A lone glutamate sat among the largely hydrophobic, helical residues of this site on a DUF721 domain-containing protein from Bacteroidales. The binder was a nanobody, numbered here sequentially along its chain. All structures were predicted, and each effect came from comparing those models rather than from measurement.

Target: MVRKSNTLSLGEAIKEFLDQYKHKDKINEAVIISSWSAVMGPNITKLTNDVYFKNGKLIVQLKSPTLRQELLMQRSKITEALNKHLGSNRIKGIVLR

Starting nanobody: QVKLQESGGGLVQPGGSLRLSCASSVPLSNFYRLGWYRQAPGKQRELVAGIMGEVVPTYADSVKGRFTISRDDAKNTVFLQMNSLTTEDTAVYYCNAAAVRNGERVDYWGQGTQVTVSS

The nanobody's CDR1 lay against target Pro42 to Ile44 and reached that glutamate, Glu70. CDR2 spanned target Val39 to Ala81, while CDR3 met Leu47, Thr66 and Glu70. Each design was compared with the parent sequence, the best one up to that point.

## Design 1: T58S

Binder Thr58, in CDR2, grazed target Gln74 and Lys77. With T58S, the modelled complex seemed just as tightly bound. Serine settled against Lys77, suggesting that threonine's methyl group was dispensable. The parent sequence stood.

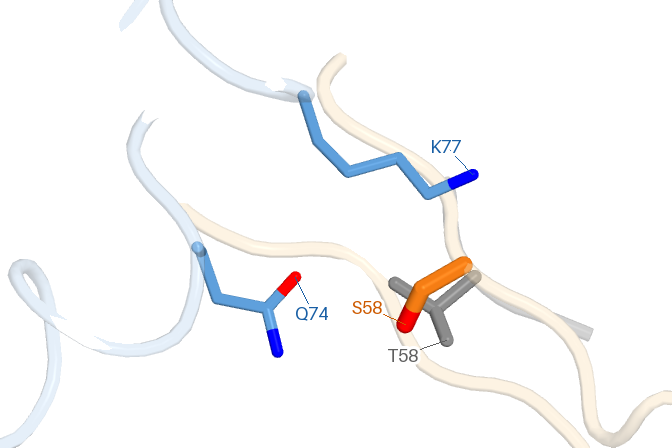
T58S beside target Gln74 and Lys77, with the old side chain gray, the new one orange and target residues blue. Only one of the repeated predictions is pictured each time, with dashes for its possible hydrogen bonds; the description keeps to bonds found in a majority of the models.

## Design 2: S29G/G103S

Binder Ser29 rested on target Pro42, and the backbone of binder Gly103 hydrogen-bonded to target Thr66. The S29G/G103S variant, modelled with the target, was seemingly no different as a binder and was not kept. Gly29 formed a backbone hydrogen bond with target Asn43, while Ser103 only brushed Ser64 and Thr66, so gain and loss may have cancelled.

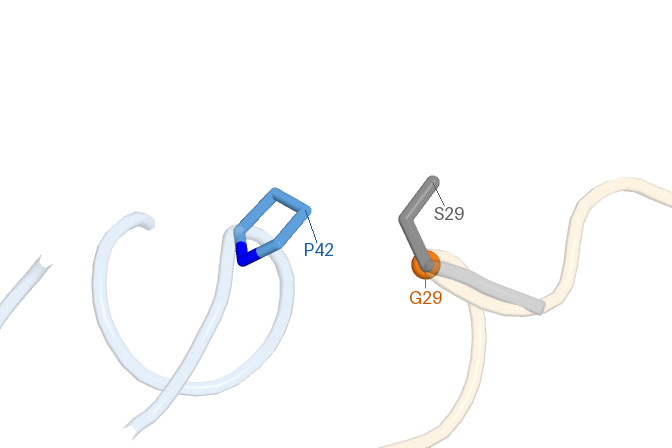
S29G beside target Pro42.

## Design 3: M52Q/E54Y/T58D

In CDR2, Met52 touched target Leu71, Glu54 lay against Val39 and Gly41 with a backbone bond to Val39, and Thr58 skimmed Gln74 and Lys77. The M52Q/E54Y/T58D variant's predicted binding underperformed the parent sequence. It could not be placed reliably and was dropped. A polar glutamine may have suited Leu71 poorly, but no substitution was isolated.

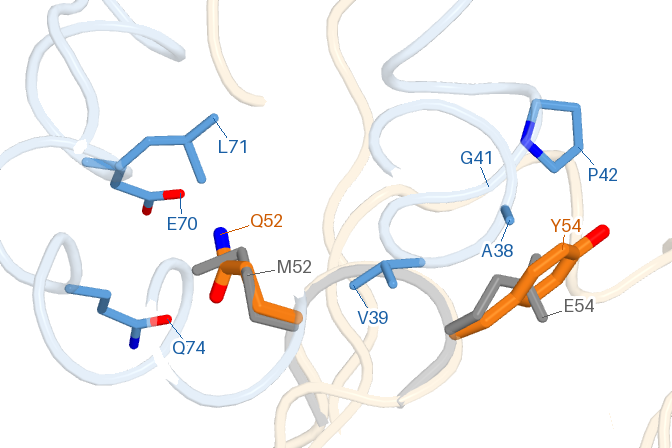
E54Y and M52Q near target Val39, Gly41 and Leu71.

## Design 4: Y32E/R33T/G53D/G103T

Binder Tyr32 lay against target Ile44, Leu67 and Glu70. Arg33 grazed Glu70, Gly53 skirted Val39, Met40 and Ile44, and Gly103 bonded to Thr66. Carrying Y32E/R33T/G53D/G103T, the nanobody was predicted to be a far weaker binder and was discarded. No dependable pose emerged. Carboxylates facing hydrophobic residues, one of them near Glu70, were a plausible cause.

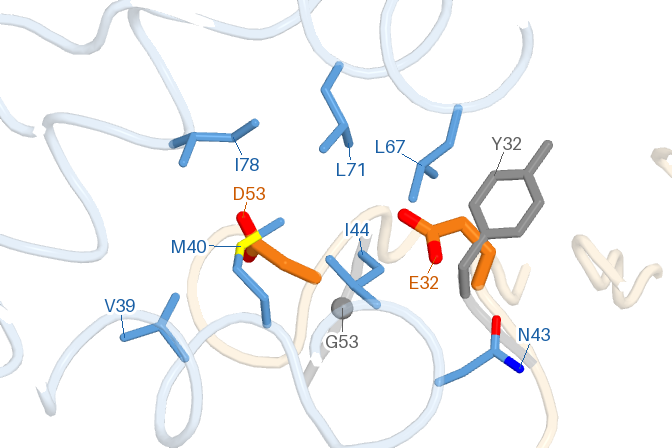
Y32E and G53D, laid onto the parent sequence's pose, near target Met40, Ile44 and Leu67.

## Design 5: S29E/Y32I

In CDR1, Ser29 touched target Pro42, and Tyr32 met Ile44, Leu67 and Glu70. For S29E/Y32I, computed binding was steady, leaving the parent sequence in place. Both new residues kept the same partners, suggesting that an aliphatic side chain could stand in for the ring.

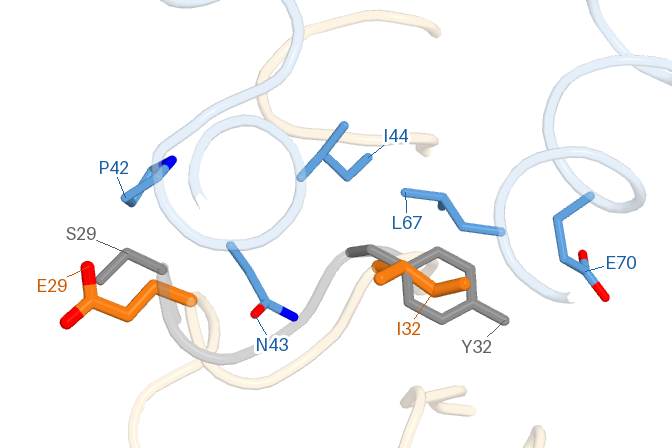
Y32I and S29E near target Pro42, Ile44, Leu67 and Glu70.

## Design 6: Y32F

This substitution removed only the hydroxyl from the binder ring facing target Ile44, Leu67 and Glu70. Y32F was predicted to make the nanobody bind better, and it was carried forward. Phenylalanine touched the same residues, so the contacts did not explain the gain, though the smaller ring substituent may have eased the fit.

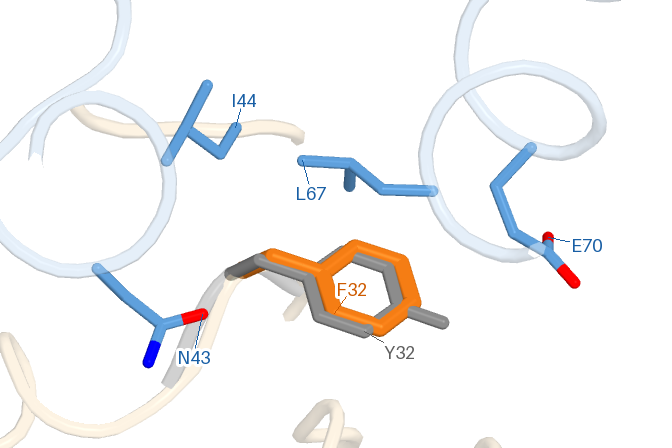
Y32F among target Asn43, Ile44, Leu67 and Glu70.

## Design 7: G53H

Binder Gly53, in CDR2, made only glancing contact with target Val39, Met40 and Ile44. With G53H, the modelled complex seemed more loosely bound, so glycine stayed. Histidine pressed against Met40 and Gly41, while binder Glu54 lost Gly41, Val55 left Val39 for Met40 and Lys77, and Val56 lost Lys77. The ring apparently displaced the loop.

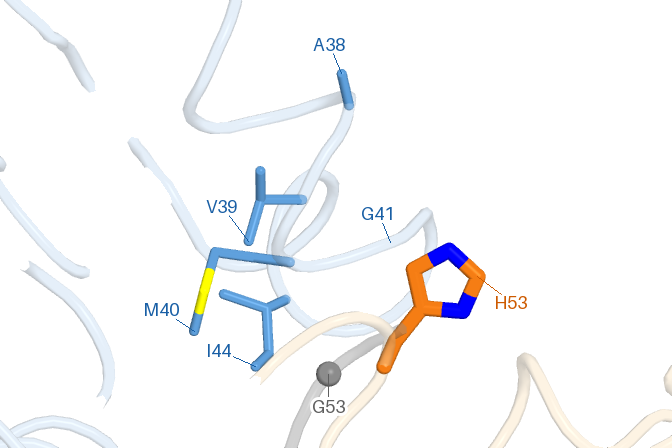
G53H beside target Val39, Met40 and Gly41.

## Design 8: E54G/V100I

Binder Glu54 lay against target Val39 and Gly41, bonding to the Val39 backbone, and Val100 in CDR3 touched Leu47. The modelled E54G/V100I variant was seemingly a stronger binder and became the parent sequence. Gly54 made backbone hydrogen bonds with both Val39 and Met40, and the longer Ile100 reached Thr66 and Leu67 as well as Leu47. Either could have helped.

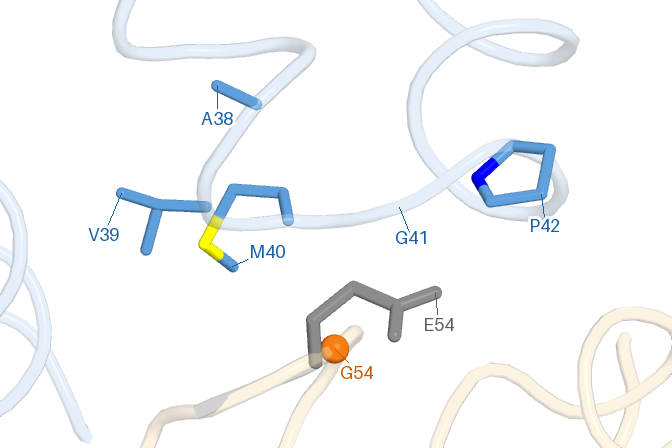
E54G beside target Val39, Met40 and Gly41.

## Design 9: M52L/P57T/T58S/E104Q

Binder Met52 touched target Leu71. The other contacts were faint: Pro57 with Lys77, Thr58 with Gln74 and Lys77, and Glu104 with Thr66. The M52L/P57T/T58S/E104Q variant's predicted binding outperformed the parent sequence, and all four were kept. Leu52 nestled among target Met40, Leu71, Gln74 and Ile78. Ser58 met Lys77, Thr57 had no lasting contact, and Gln104 remained marginal. Leucine's branched fit was the likeliest contributor, though it was not tested alone.

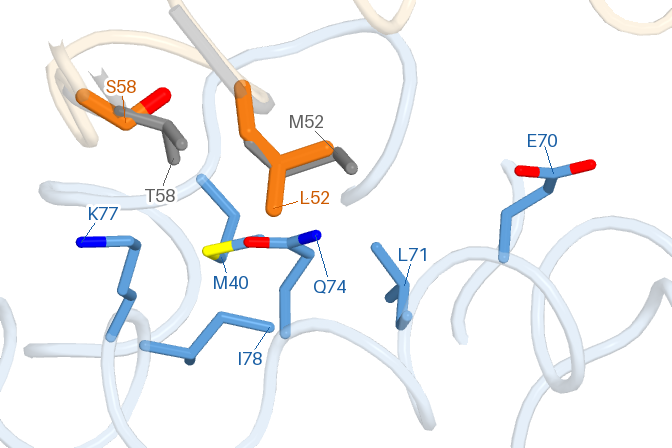
M52L and T58S near target Met40, Leu71, Gln74, Lys77 and Ile78.

## Design 10: V55T/S58F/I100M

Binder Val55 rested on target Val39 and bonded to its backbone, Ser58 touched Lys77, and Ile100 covered Leu47, Thr66 and Leu67. Carrying V55T/S58F/I100M, the nanobody was predicted to bind no differently, and the parent sequence stood. Thr55 traded packing for another hydrogen bond to the Val39 backbone, Phe58 met Gln74, and binder Val56 gained Ile78. Met100 kept isoleucine's partners. These looked like even exchanges.

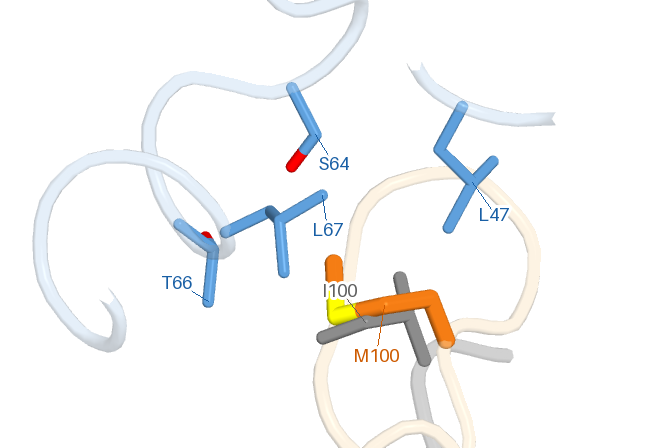
I100M near target Leu47, Thr66 and Leu67.

## Design 11: F32Y

Binder Phe32 sat against target Ile44, Leu67 and Glu70. For F32Y, computed binding was lower, so phenylalanine stayed. Tyrosine added contact with Asn43 and a hydrogen bond to Glu70, and binder Arg33 formed a salt bridge with Glu70. These additions did not explain the decline, which nevertheless agreed with Design 6.

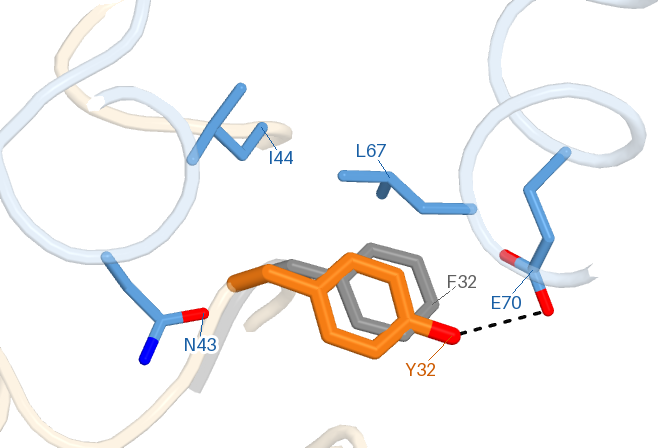
F32Y among target Asn43, Ile44, Leu67 and Glu70.

## Design 12: G53S

Binder Gly53 lay just within reach of target Val39, Met40 and Ile44. G53S was predicted to make the nanobody bind far worse and was rejected. Serine touched Met40 and hydrogen-bonded to the Val39 backbone, but binder Gly54 and Val55 lost their backbone bonds to the target. Even a small side chain seemed to push the two backbones out of alignment.

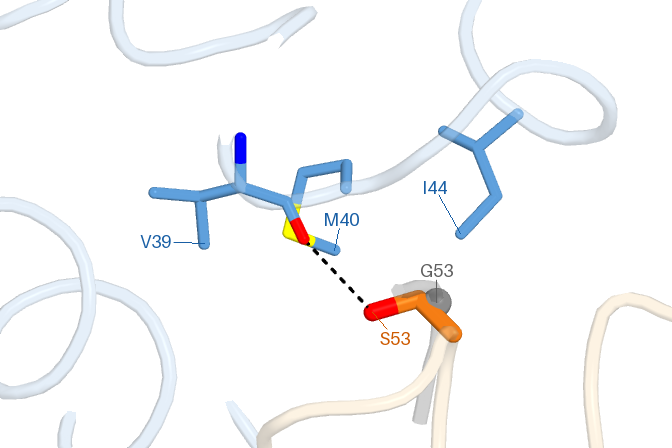
G53S beside target Val39, Met40 and Ile44.

## Design 13: I100V

Binder Ile100 spanned target Leu47, Thr66 and Leu67. With I100V, the modelled complex seemed more loosely bound, and isoleucine was retained. Valine held only Thr66, probably being too short to cover the leucines as isoleucine and methionine had. This supported a role for V100I in Design 8.

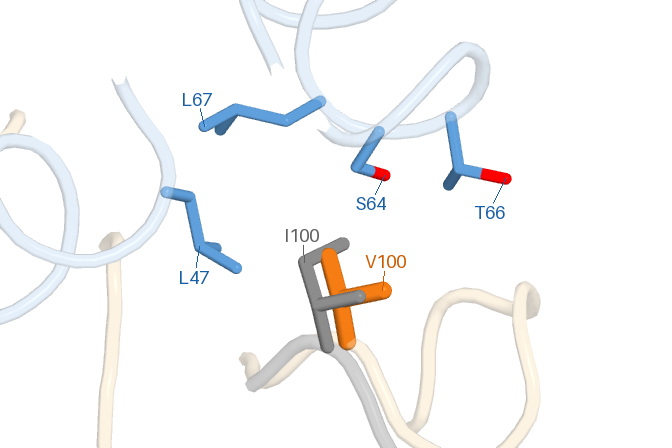
I100V near target Leu47, Thr66 and Leu67.

## Design 14: N30S/L52M/R105Q

Binder Asn30 bonded through its backbone to target Asn43, Leu52 sat among Met40, Leu71, Gln74 and Ile78, and Arg105 formed a salt bridge with Glu70. The modelled N30S/L52M/R105Q variant was seemingly a much weaker binder and was set aside. Ser30 kept its bond, but Met52 held only Leu71, and Gln105 merely brushed Thr66 and Glu70. Binder Arg33 paired with Glu70 and Val56 gained Ile78, apparently too little to offset the lost packing and charge.

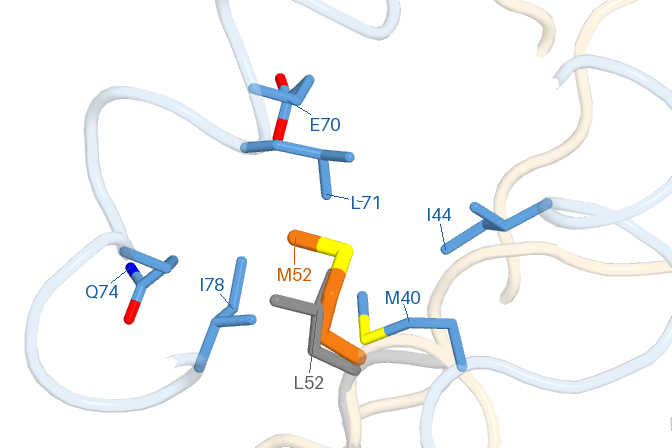
L52M among target Met40, Leu71, Gln74 and Ile78.

## Design 15: F32H/G54M/N102G

Binder Phe32 faced target Ile44, Leu67 and Glu70, Gly54 bonded to the Val39 and Met40 backbone, and Asn102 had no lasting contact. The F32H/G54M/N102G variant's predicted binding outperformed the parent sequence, which it replaced. His32 kept the ring's contacts and hydrogen-bonded to Glu70. Met54 kept the Val39 bond and lay across Val39 and Gly41, while Gly102 stayed clear.

Elsewhere in the binder, Arg33 paired with Glu70 and Val56 gained Ile78, but Val55 lost its backbone bond and Ile100 lost Leu67. Tyrosine had also bonded to Glu70 without predicted benefit, so histidine's compactness or methionine's packing may have mattered more. Neither was isolated.

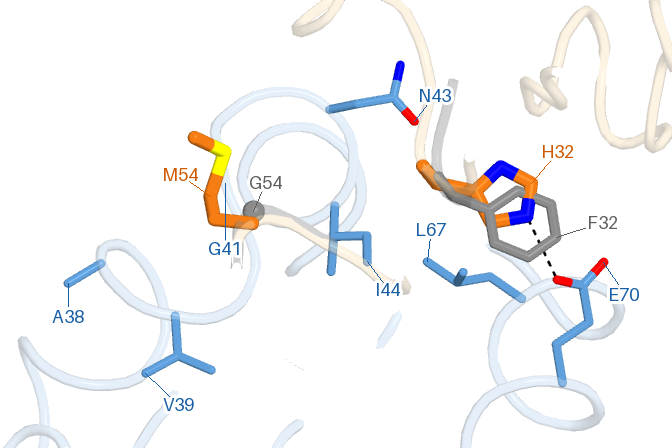
F32H and G54M near target Val39, Gly41, Ile44, Leu67 and Glu70.

## Design 16: S29T/G53R/G103D

Binder Ser29 touched target Pro42, Gly53 skirted Val39, Met40 and Ile44, and Gly103 bonded to Thr66. Carrying S29T/G53R/G103D, the nanobody was predicted to be a far weaker binder and was not kept. Thr29 retained Pro42, Arg53 lay along Val39 to Gly41, and Asp103 bonded to Ser64 and Thr66 and touched Pro65. Binder Val55 and Thr57 found new partners, but Leu52 lost Met40 and Leu71, and Arg33 lost its salt bridge. As before, a side chain at position 53 probably shifted CDR2.

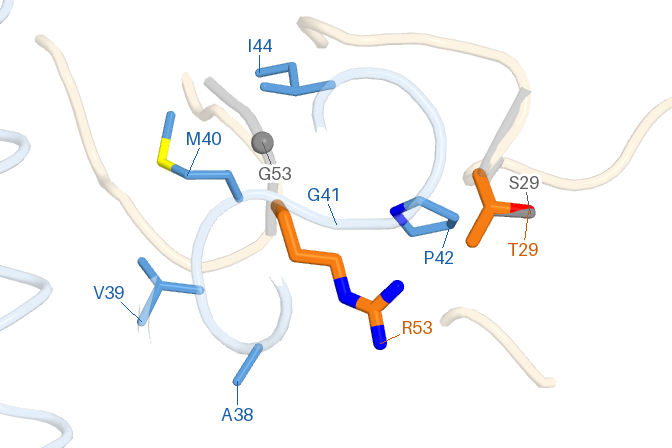
G53R and S29T near target Val39, Met40, Gly41 and Pro42.

## What the target wanted

Design 15 was the best overall, with a confidently modelled interface and far stronger predicted binding than the starting nanobody.

Final nanobody: QVKLQESGGGLVQPGGSLRLSCASSVPLSNFHRLGWYRQAPGKQRELVAGILGMVVTSYADSVKGRFTISRDDAKNTVFLQMNSLTTEDTAVYYCNAAAIRGGQRVDYWGQGTQVTVSS

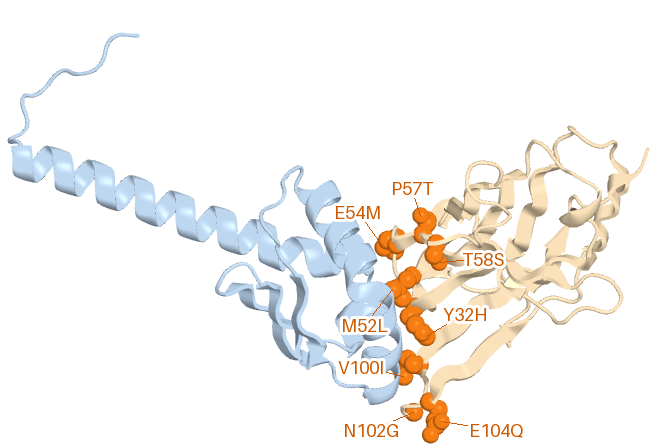
The final complex, with the target pale blue, the binder pale orange and side chains that differ from the start as orange spheres.

The predictions favored hydrophobic side chains of the right shape: leucine at binder position 52, among target Met40, Leu71 and Ile78, and isoleucine or perhaps methionine at 100, toward Leu47 and Thr66. At 32, against Ile44, Leu67 and Glu70, they favored phenylalanine over tyrosine, and histidine served in the best design. Binder Arg33 and Arg105 supplied positive charge beside Glu70, while backbone bonds from positions 30, 54 and 103 held target Asn43, Val39 and Thr66. Binder positions 29 and 58 appeared tolerant.

The clearest preference was for glycine at 53, since every design with a side chain there was predicted to bind worse. The predictions also disfavored shortening residue 100 and, less certainly, removing Arg105 or placing polar residues at 52 or acidic ones at 32. New hydrogen bonds did not pay when the surrounding backbone pairing or hydrophobic packing was lost.